# Interface mutations in a minibinder against a thioredoxin domain

The target is a thioredoxin domain-containing protein from bacterial candidate phyla, and the sequence used may be one domain of it. The binding site consists mostly of loops, including a glycine-rich stretch that offers backbone groups for hydrogen bonding. All structures and binding effects described here are computed, and none is an experimental measurement.

Target sequence: MLLFFYGEECPHCHRMMPLLDRLEAEHSVKFQRLETWHNAENARKLKEYDPGGEKCGGVPFFFNINTQAFVCGEVAYEDLLPLIGDAEEADA

Starting binder, 87 residues: NPEYSSSYEFYRDRLRRRLDLNEEIVRRKGDEEALRRFRSLRRSLESTMDRVEGRSERVVRSIYESLMVRMRRFMGEEAGIHLFFFN

Predicted starting complex, target first:
């Protein structure tokens, strides 16, 4: 399962959304997109996956639950590829 | 081991921990110039924090918070991250 944590008013996050759209289309994957600045449940979930801010401490934050791979902050498209390279995408 | 004998040690150690994490984030991005600028910022922040040893808790916390603001601004501008875990 692939997660994208973001803030609705976060410019860095919005700049990543077209890149994420492209990644999903080109690699046939889907991210659960979780807004954290106005949704307390999603903010709590972010703290569960980034306890103490040890991985990122902020947004945008990309996380693969299955592999524990993550990406922190605004990055180039190719920097997102490791998130899906080892995804346990069992086709059935 | 950390029994924090003072609020200074608590905030100093929180600052240091965040600096360690953020330096690693900047290093991973591969921009050597940004990493040099982060390390320069780090030295400035640590020096400022060192100078408040022995001050009241209110002073130490206020300085700590100002240093966190400076670091947050850097991370936004140089690493594209809005930090929000530490006020």
């Amino acid at each position: 399962m692939l997660l994208f944590f973001y803030g609705e008013e976060c410019p860095h996050c919005h700049r990543m959304m077209p890149l994420l759209d492209r990644l999903e289309a080109e690699h046939s994957v889907k991210f659960q997109r979780l807004e954290t600045w106005h949704n307390a449940e999603n903010a709590r979930k972010l703290k569960e996956y980034d306890p103490g801010g040890e991985k990122c401490g902020g947004v945008p934050f990309f996380f693969n639950i299955n592999t524990q791979a993550f990406v922190c902050g605004e990055v180039a498209y190719e920097d997102l590829l490791p998130l899906i390279g080892d995804a346990e995408e069992a086709d059935a | 081991n950390p029994e924090y004998s003072s609020s200074y040690e608590f905030y100093r150690d929180r600052l240091r921990r965040r600096l360690d994490l953020n330096e690693e984030i900047v290093r991973r991005k591969g921009d050597e110039e940004a990493l040099r600028r982060f390390r320069s910022l780090r030295r400035s922040l640590e020096s400022t924090m060192d100078r408040v040893e022995g001050r009241s808790e209110r002073v130490v916390r206020s300085i700590y918070e100002s240093l966190m603001v400076r670091m947050r601004r850097f991370m936004g501008e140089e690493a594209g991250i809005h930090l929000f875990f530490f006020n």

The binder's first helix lies against target Gly52 to Glu54, Cys56, Cys72 and Glu74. In its C-terminal loop, Gly80, His82 and Phe84 form backbone hydrogen bonds with target Glu74, Val59 and Gly57, respectively. Each variant is made from, and compared with, the best design so far, called the baseline.

## I81Q+F85M

I81Q+F85M is predicted to weaken binding greatly. Binder Ile81 rests against target Gly58, Cys72 and Gly73, while binder Phe85 has no persistent contact. A polar glutamine may suit that patch poorly, but the variant cannot be placed reliably, so its contacts are unknown. The starting design remains the baseline.

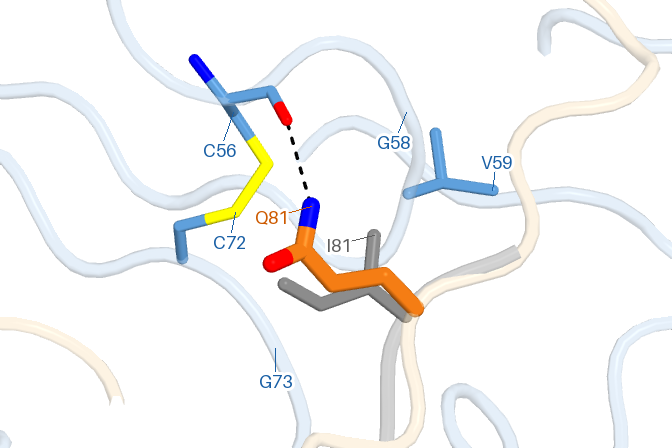
I81Q near target Gly58, Cys72 and Gly73, with the old side chain gray, the new one orange and target residues blue. These views use one predicted model apiece and draw its polar contacts as dashes; the description keeps to bonds found in a majority of the models.

## I81L+N87D

I81L+N87D ranks higher and becomes the baseline. Binder Leu81 keeps the contacts with target Gly58 and Gly73 and exchanges Cys72 for Val59. Binder residue 87 has no lasting contact before or after. Leucine, hydrophobic but branched farther from the backbone, may fit better, although its effect is not isolated.

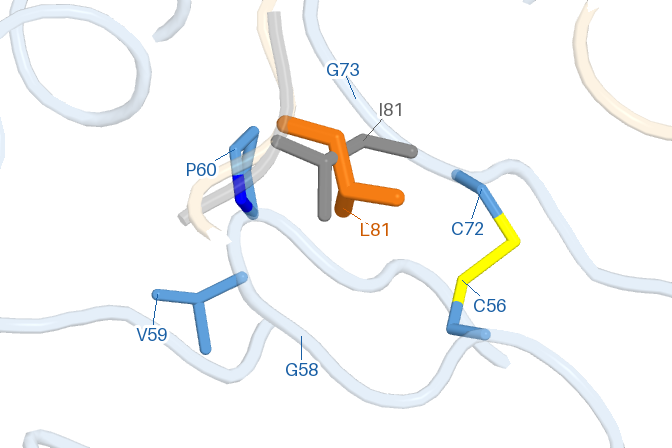
I81L among target Gly58, Val59, Cys72 and Gly73.

## L81W+F84Y+F86V

Predicted affinity is far lower for L81W+F84Y+F86V, which is discarded. In the baseline, binder Phe84 sits against target Leu46 and Gly57 to Val59, and binder Phe86 against Gly57. No dependable complex emerges for the variant. Tryptophan may be too bulky for the space Leu81 fills, and tyrosine adds a hydroxyl to a largely nonpolar contact.

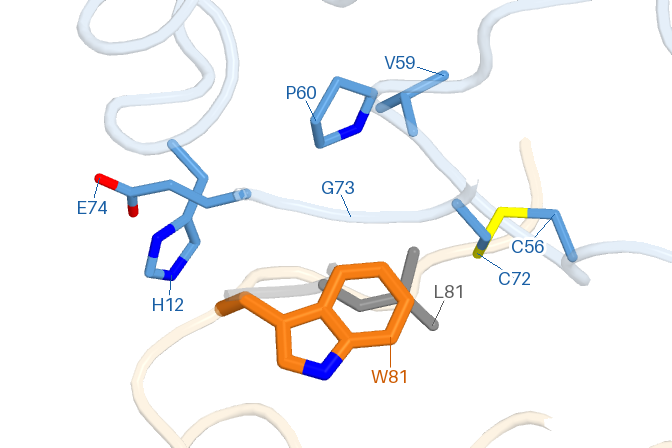
L81W near target His12, Val59, Pro60 and Gly73.

## L81Q+H82Y

L81Q+H82Y is computed to be highly unfavorable, and the baseline stands. Binder His82 lies against target Trp37 and bonds to the Val59 backbone. Enlarging its ring while making the neighboring Leu81 polar could unseat the loop, though the resulting geometry is uncertain.

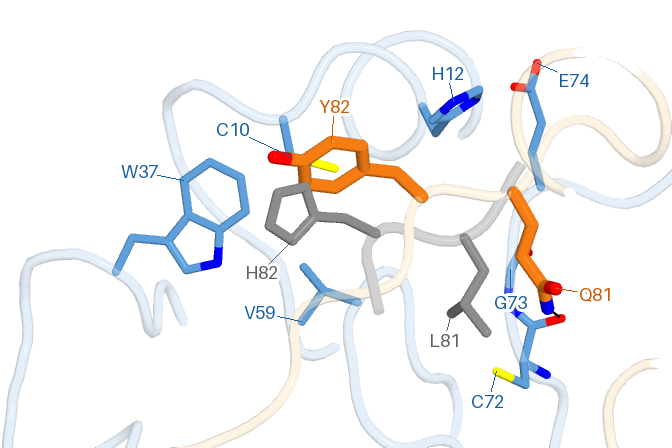
L81Q+H82Y with target Trp37, Val59, Cys72 and Gly73.

## L21E+K29R

L21E+K29R is predicted to impair binding severely and is dropped. In the first helix, binder Leu21 contacts target Glu54, and binder Lys29 hydrogen-bonds to the backbone of target Cys72 and Glu74. The variant has no well-defined bound arrangement. Repulsion between the new glutamate and Glu54 is plausible, while arginine retains lysine's charge but changes its reach.

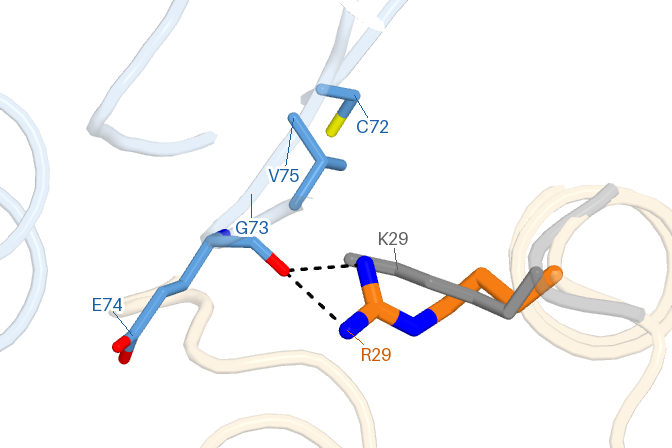
K29R beside target Cys72 through Val75.

## L21F+A79V

L21F+A79V ranks far lower, leaving the baseline unchanged. An aromatic ring replaces the leucine that meets target Glu54. Binder Ala79, which ends the third helix and grazes target Gly73 and Glu74, becomes a β-branched residue less suited to helices. Either could disturb the fit, but the modelled complex is too uncertain to tell.

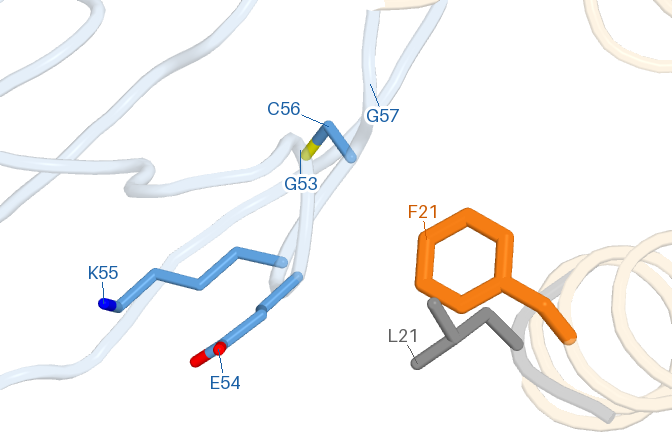
L21F beside target Gly53 through Gly57.

## L81F+F84Y

L81F+F84Y is predicted to weaken binding sharply and is not kept. Binder Leu81 and Phe84 both contact target Gly58 and Val59, and the variant finds no convincing placement. As in L81W+F84Y+F86V, an aromatic residue at 81 accompanies Tyr84, so possible crowding cannot be separated from a cost of the hydroxyl.

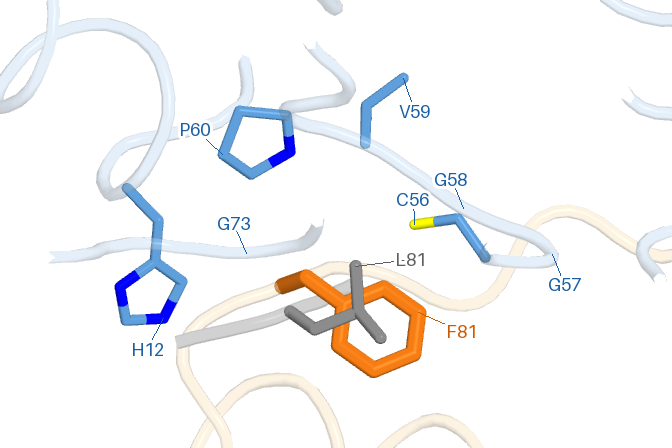
L81F near target Gly58, Val59, Pro60 and Gly73.

## R18Q+G80N

With R18Q+G80N, predicted affinity is much lower, and the baseline holds. Binder Arg18 donates hydrogen bonds to the backbone of target Gly52 and Gly53, which the shorter, neutral glutamine may not reach. Binder Gly80 may need glycine's conformational freedom to pair with target Glu74. Both ideas are inferences, since the new interface is unresolved.

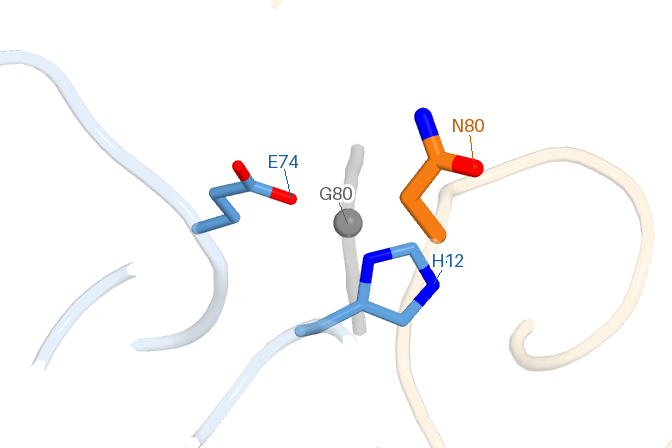
G80N near target His12 and Glu74.

## N22G+A79N+L83E

N22G+A79N+L83E is computed to be strongly unfavorable and is set aside. The original contacts are too slight to explain this: binder Asn22 brushes target Cys56, Ala79 skims target Gly73 and Glu74, and Leu83 just reaches target Cys56 to Gly58. No trustworthy complex results. Glycine may loosen the first helix, and glutamate may be poorly accommodated near backbone carbonyls.

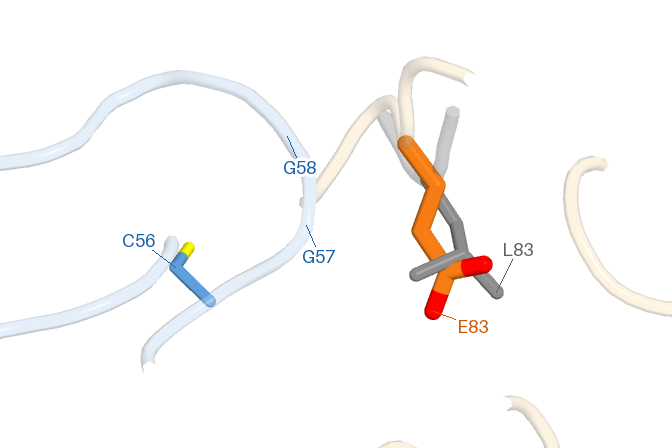
L83E beside target Cys56, Gly57 and Gly58.

## K29L+G80F

K29L+G80F ranks much lower and is rejected. Leucine cannot make the side-chain hydrogen bonds that binder Lys29 forms with the backbone of target Cys72 and Glu74. Phenylalanine adds bulk where binder Gly80 approaches that same Glu74. Both could disrupt this edge of the site, although the variant's position is undetermined.

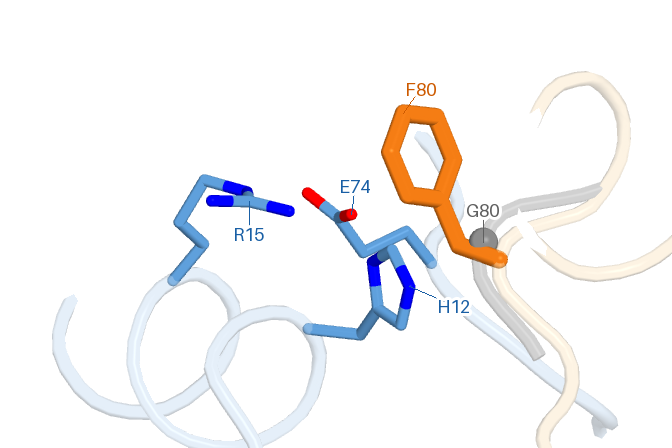
G80F superimposed on the earlier design's bound position, near target His12, Arg15 and Glu74.

## R18Y+L21W+K29A

R18Y+L21W+K29A is predicted to impair binding greatly, so the baseline is retained. The first helix loses Arg18 and Lys29, both donors to the target backbone, and gains a large indole where Leu21 meets target Glu54. Lost hydrogen bonds and crowding are reasonable explanations, but there is no reliable structure to check them against.

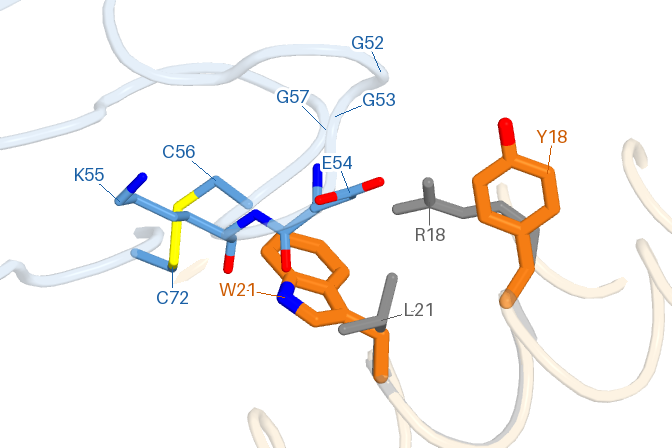
R18Y+L21W overlaid on the earlier design's bound position, beside target Gly52 through Gly57.

## M49F+L81Q

Predicted affinity is far lower with M49F+L81Q, and neither mutation is carried forward. Binder Met49, in the second helix, has no regular target contact, whereas Leu81 covers target Gly58, Val59 and Gly73. Every variant containing Gln81 lacks a credible binding mode, which suggests a need for a nonpolar side chain there, though each carries another mutation.

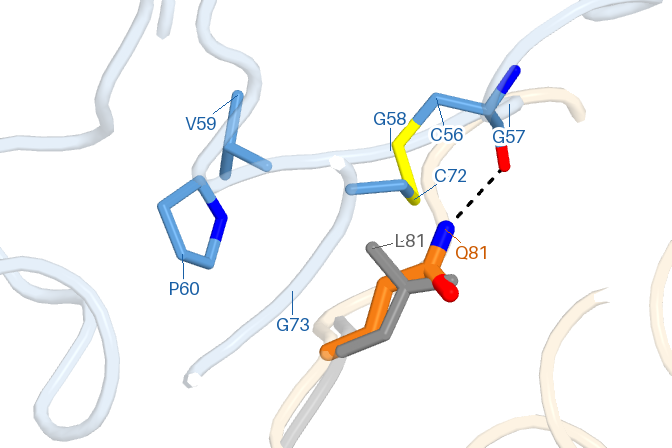
L81Q among target Gly58, Val59, Cys72 and Gly73.

## F84N+F86P

F84N+F86P ranks about level with the baseline and does not replace it. Binder Asn84 keeps the backbone hydrogen bond to target Gly57 but gives up the ring's packing against Leu46 and Gly57 to Val59. Binder Pro86 loses the contact Phe86 makes with Gly57. Meanwhile, binder Phe85 gains both packing and a backbone hydrogen bond with that glycine, which may offset the losses.

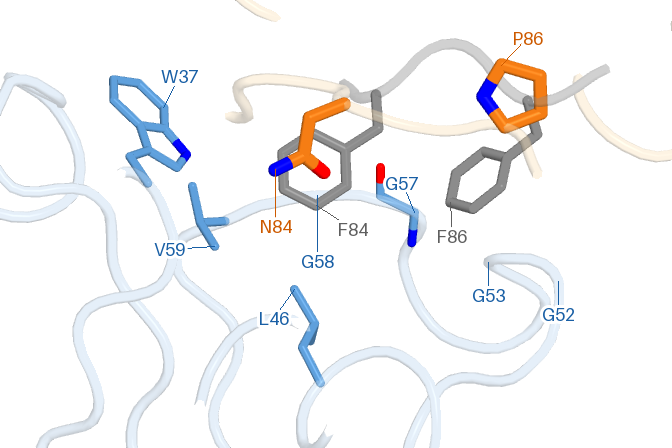
F84N+F86P with target Leu46, Gly52, Gly57 and Val59.

## S5E+I25L+L83I

S5E+I25L+L83I is predicted to strengthen binding greatly and becomes the baseline. Binder residue 5 has no sustained contact in either form, Leu25 meets target Cys72 as isoleucine does, and binder Ile83 still grazes target Gly57 and Gly58 but no longer Cys56. These small differences do not explain the gain, and no single mutation can be credited.

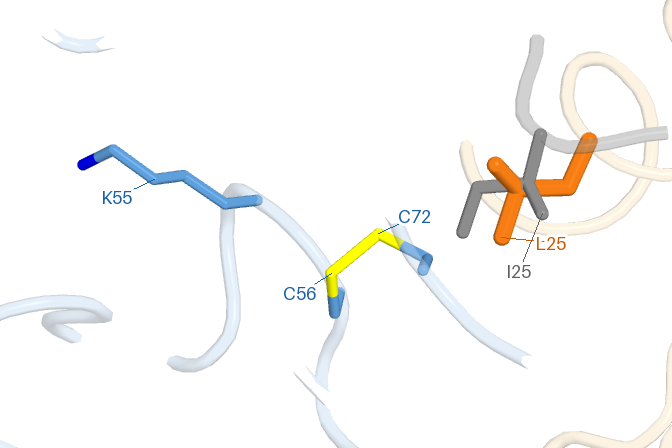
I25L near target Lys55, Cys56 and Cys72.

## R18L+D87L

R18L+D87L is computed to be very unfavorable and is discarded. In the current baseline, binder Arg18 hydrogen-bonds to the backbone of target Gly57, while binder Asp87 rests on target Gly52 and bonds to the Gly53 backbone. Leu18 makes no stable contact, Leu87 only brushes Gly52, and binder Leu81 loses a contact it has with target Cys72 in this baseline. Removing polar links to the glycine-rich loop probably contributes.

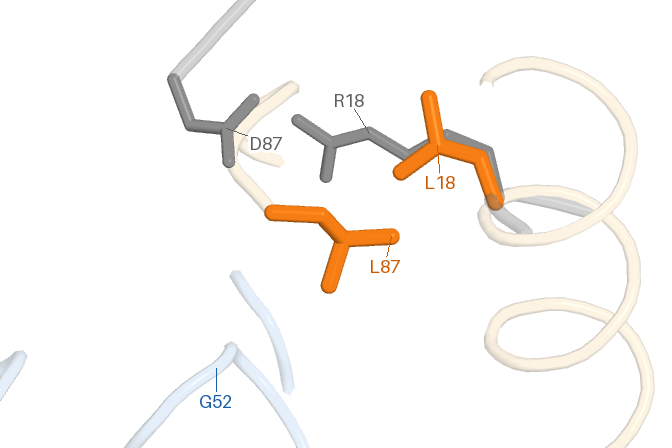
R18L+D87L near target Gly52, with the old binder superimposed on the new bound position.

## R18F+H82M

R18F+H82M ranks far lower, and the baseline stays. Phenylalanine cannot reproduce the hydrogen bond from binder Arg18 to target Gly57, and methionine lacks the flat ring that binder His82 sets against target Trp37. Either loss may matter, but the variant's own contacts cannot be assigned.

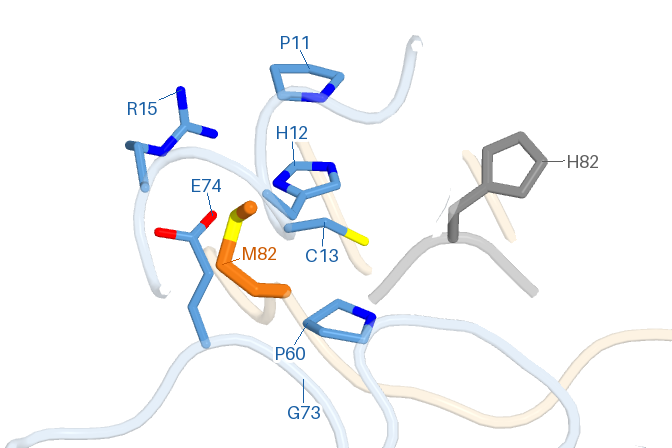
H82M overlaid on the earlier design's bound position, with target His12, Cys13, Pro60 and Gly73.

## A79Y+G80S

A79Y+G80S is predicted to weaken binding severely and is dropped. Binder Ala79 and Gly80 both form backbone hydrogen bonds with target Glu74 in this baseline, while the variant has no clear docking position. Even a small side chain at 80 may hinder that pairing, although the tyrosine could also be responsible.

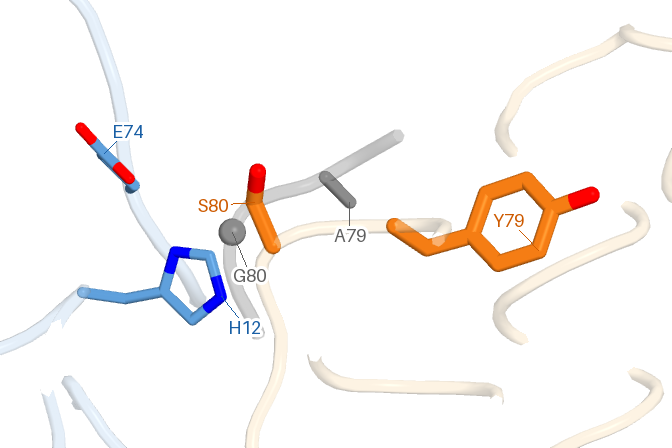
A79Y+G80S near target His12 and Glu74.

## S7A+A79L

S7A+A79L is predicted to improve binding and is carried forward. Binder residue 7 makes no consistent contact before or after, and Leu79 preserves the backbone hydrogen bond to target Glu74. The contacts therefore leave the gain unexplained. Alanine may stabilize the first helix, but neither mutation is tested alone.

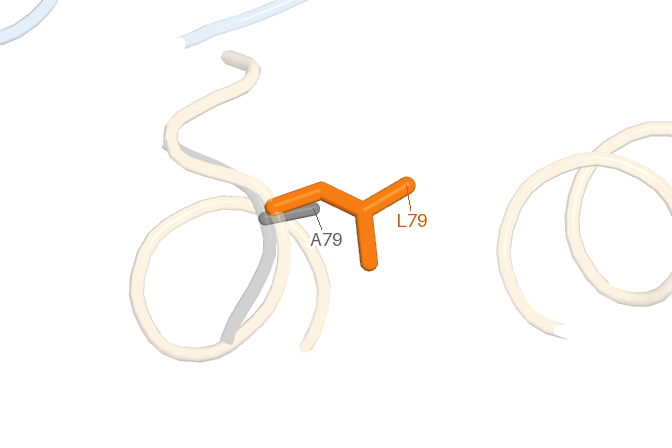
A79L, with no target residue close enough to be drawn.

## Final design

The best design overall carries S5E+S7A+I25L+A79L+I81L+L83I+N87D. It ranks far higher than the starting binder, and its interface is predicted with confidence.

Final sequence: NPEYESAYEFYRDRLRRRLDLNEELVRRKGDEEALRRFRSLRRSLESTMDRVEGRSERVVRSIYESLMVRMRRFMGEELGLHIFFFD

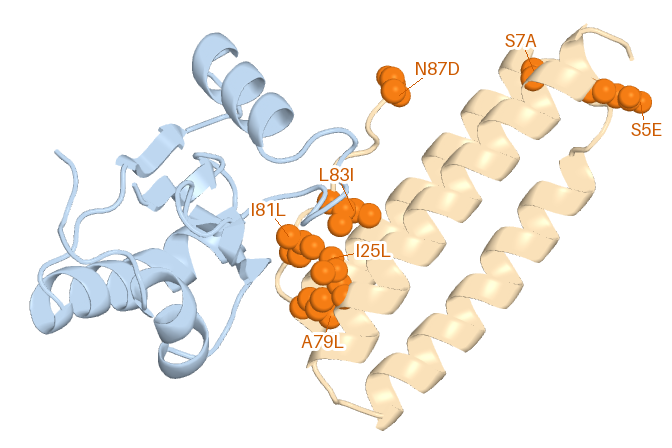
The final complex, with the target pale blue, the binder pale orange and side chains that differ from the start as orange spheres.

## What the predictions favor

The predictions favor a binder that pairs with the target's exposed backbone: binder Leu79 and Gly80 with target Glu74, His82 with target Val59, and Phe84 with target Gly57. Along this segment they favor glycine at 80, a medium aliphatic residue such as leucine at 81 over target Gly58, Val59, Cys72 and Gly73, and histidine at 82 against target Trp37. Binder Phe84 covers target Leu46, but its ring appears dispensable when Phe85 engages instead. Leucine at 79 and isoleucine at 83 are both accommodated.

In the first helix, the preferred binder residues are Arg17 and Arg18 as donors to the backbone of target Gly52 and Gly53, Leu21 against target Glu54, and Leu25 against target Cys72.

Because every variant combines mutations, the cautions are tentative. The predictions argue against glutamine or aromatics at binder position 81, a side chain at 80, glutamate or aromatics at 21, glutamate at 83, and replacement of Arg18 or His82. Tyr84 and replacements of Lys29 also occur only in much lower-ranked variants, although Lys29 is not among the final contacts. Overall, the predicted preference is for preserved hydrogen bonds to the target backbone, flanked by aliphatic side chains of moderate size.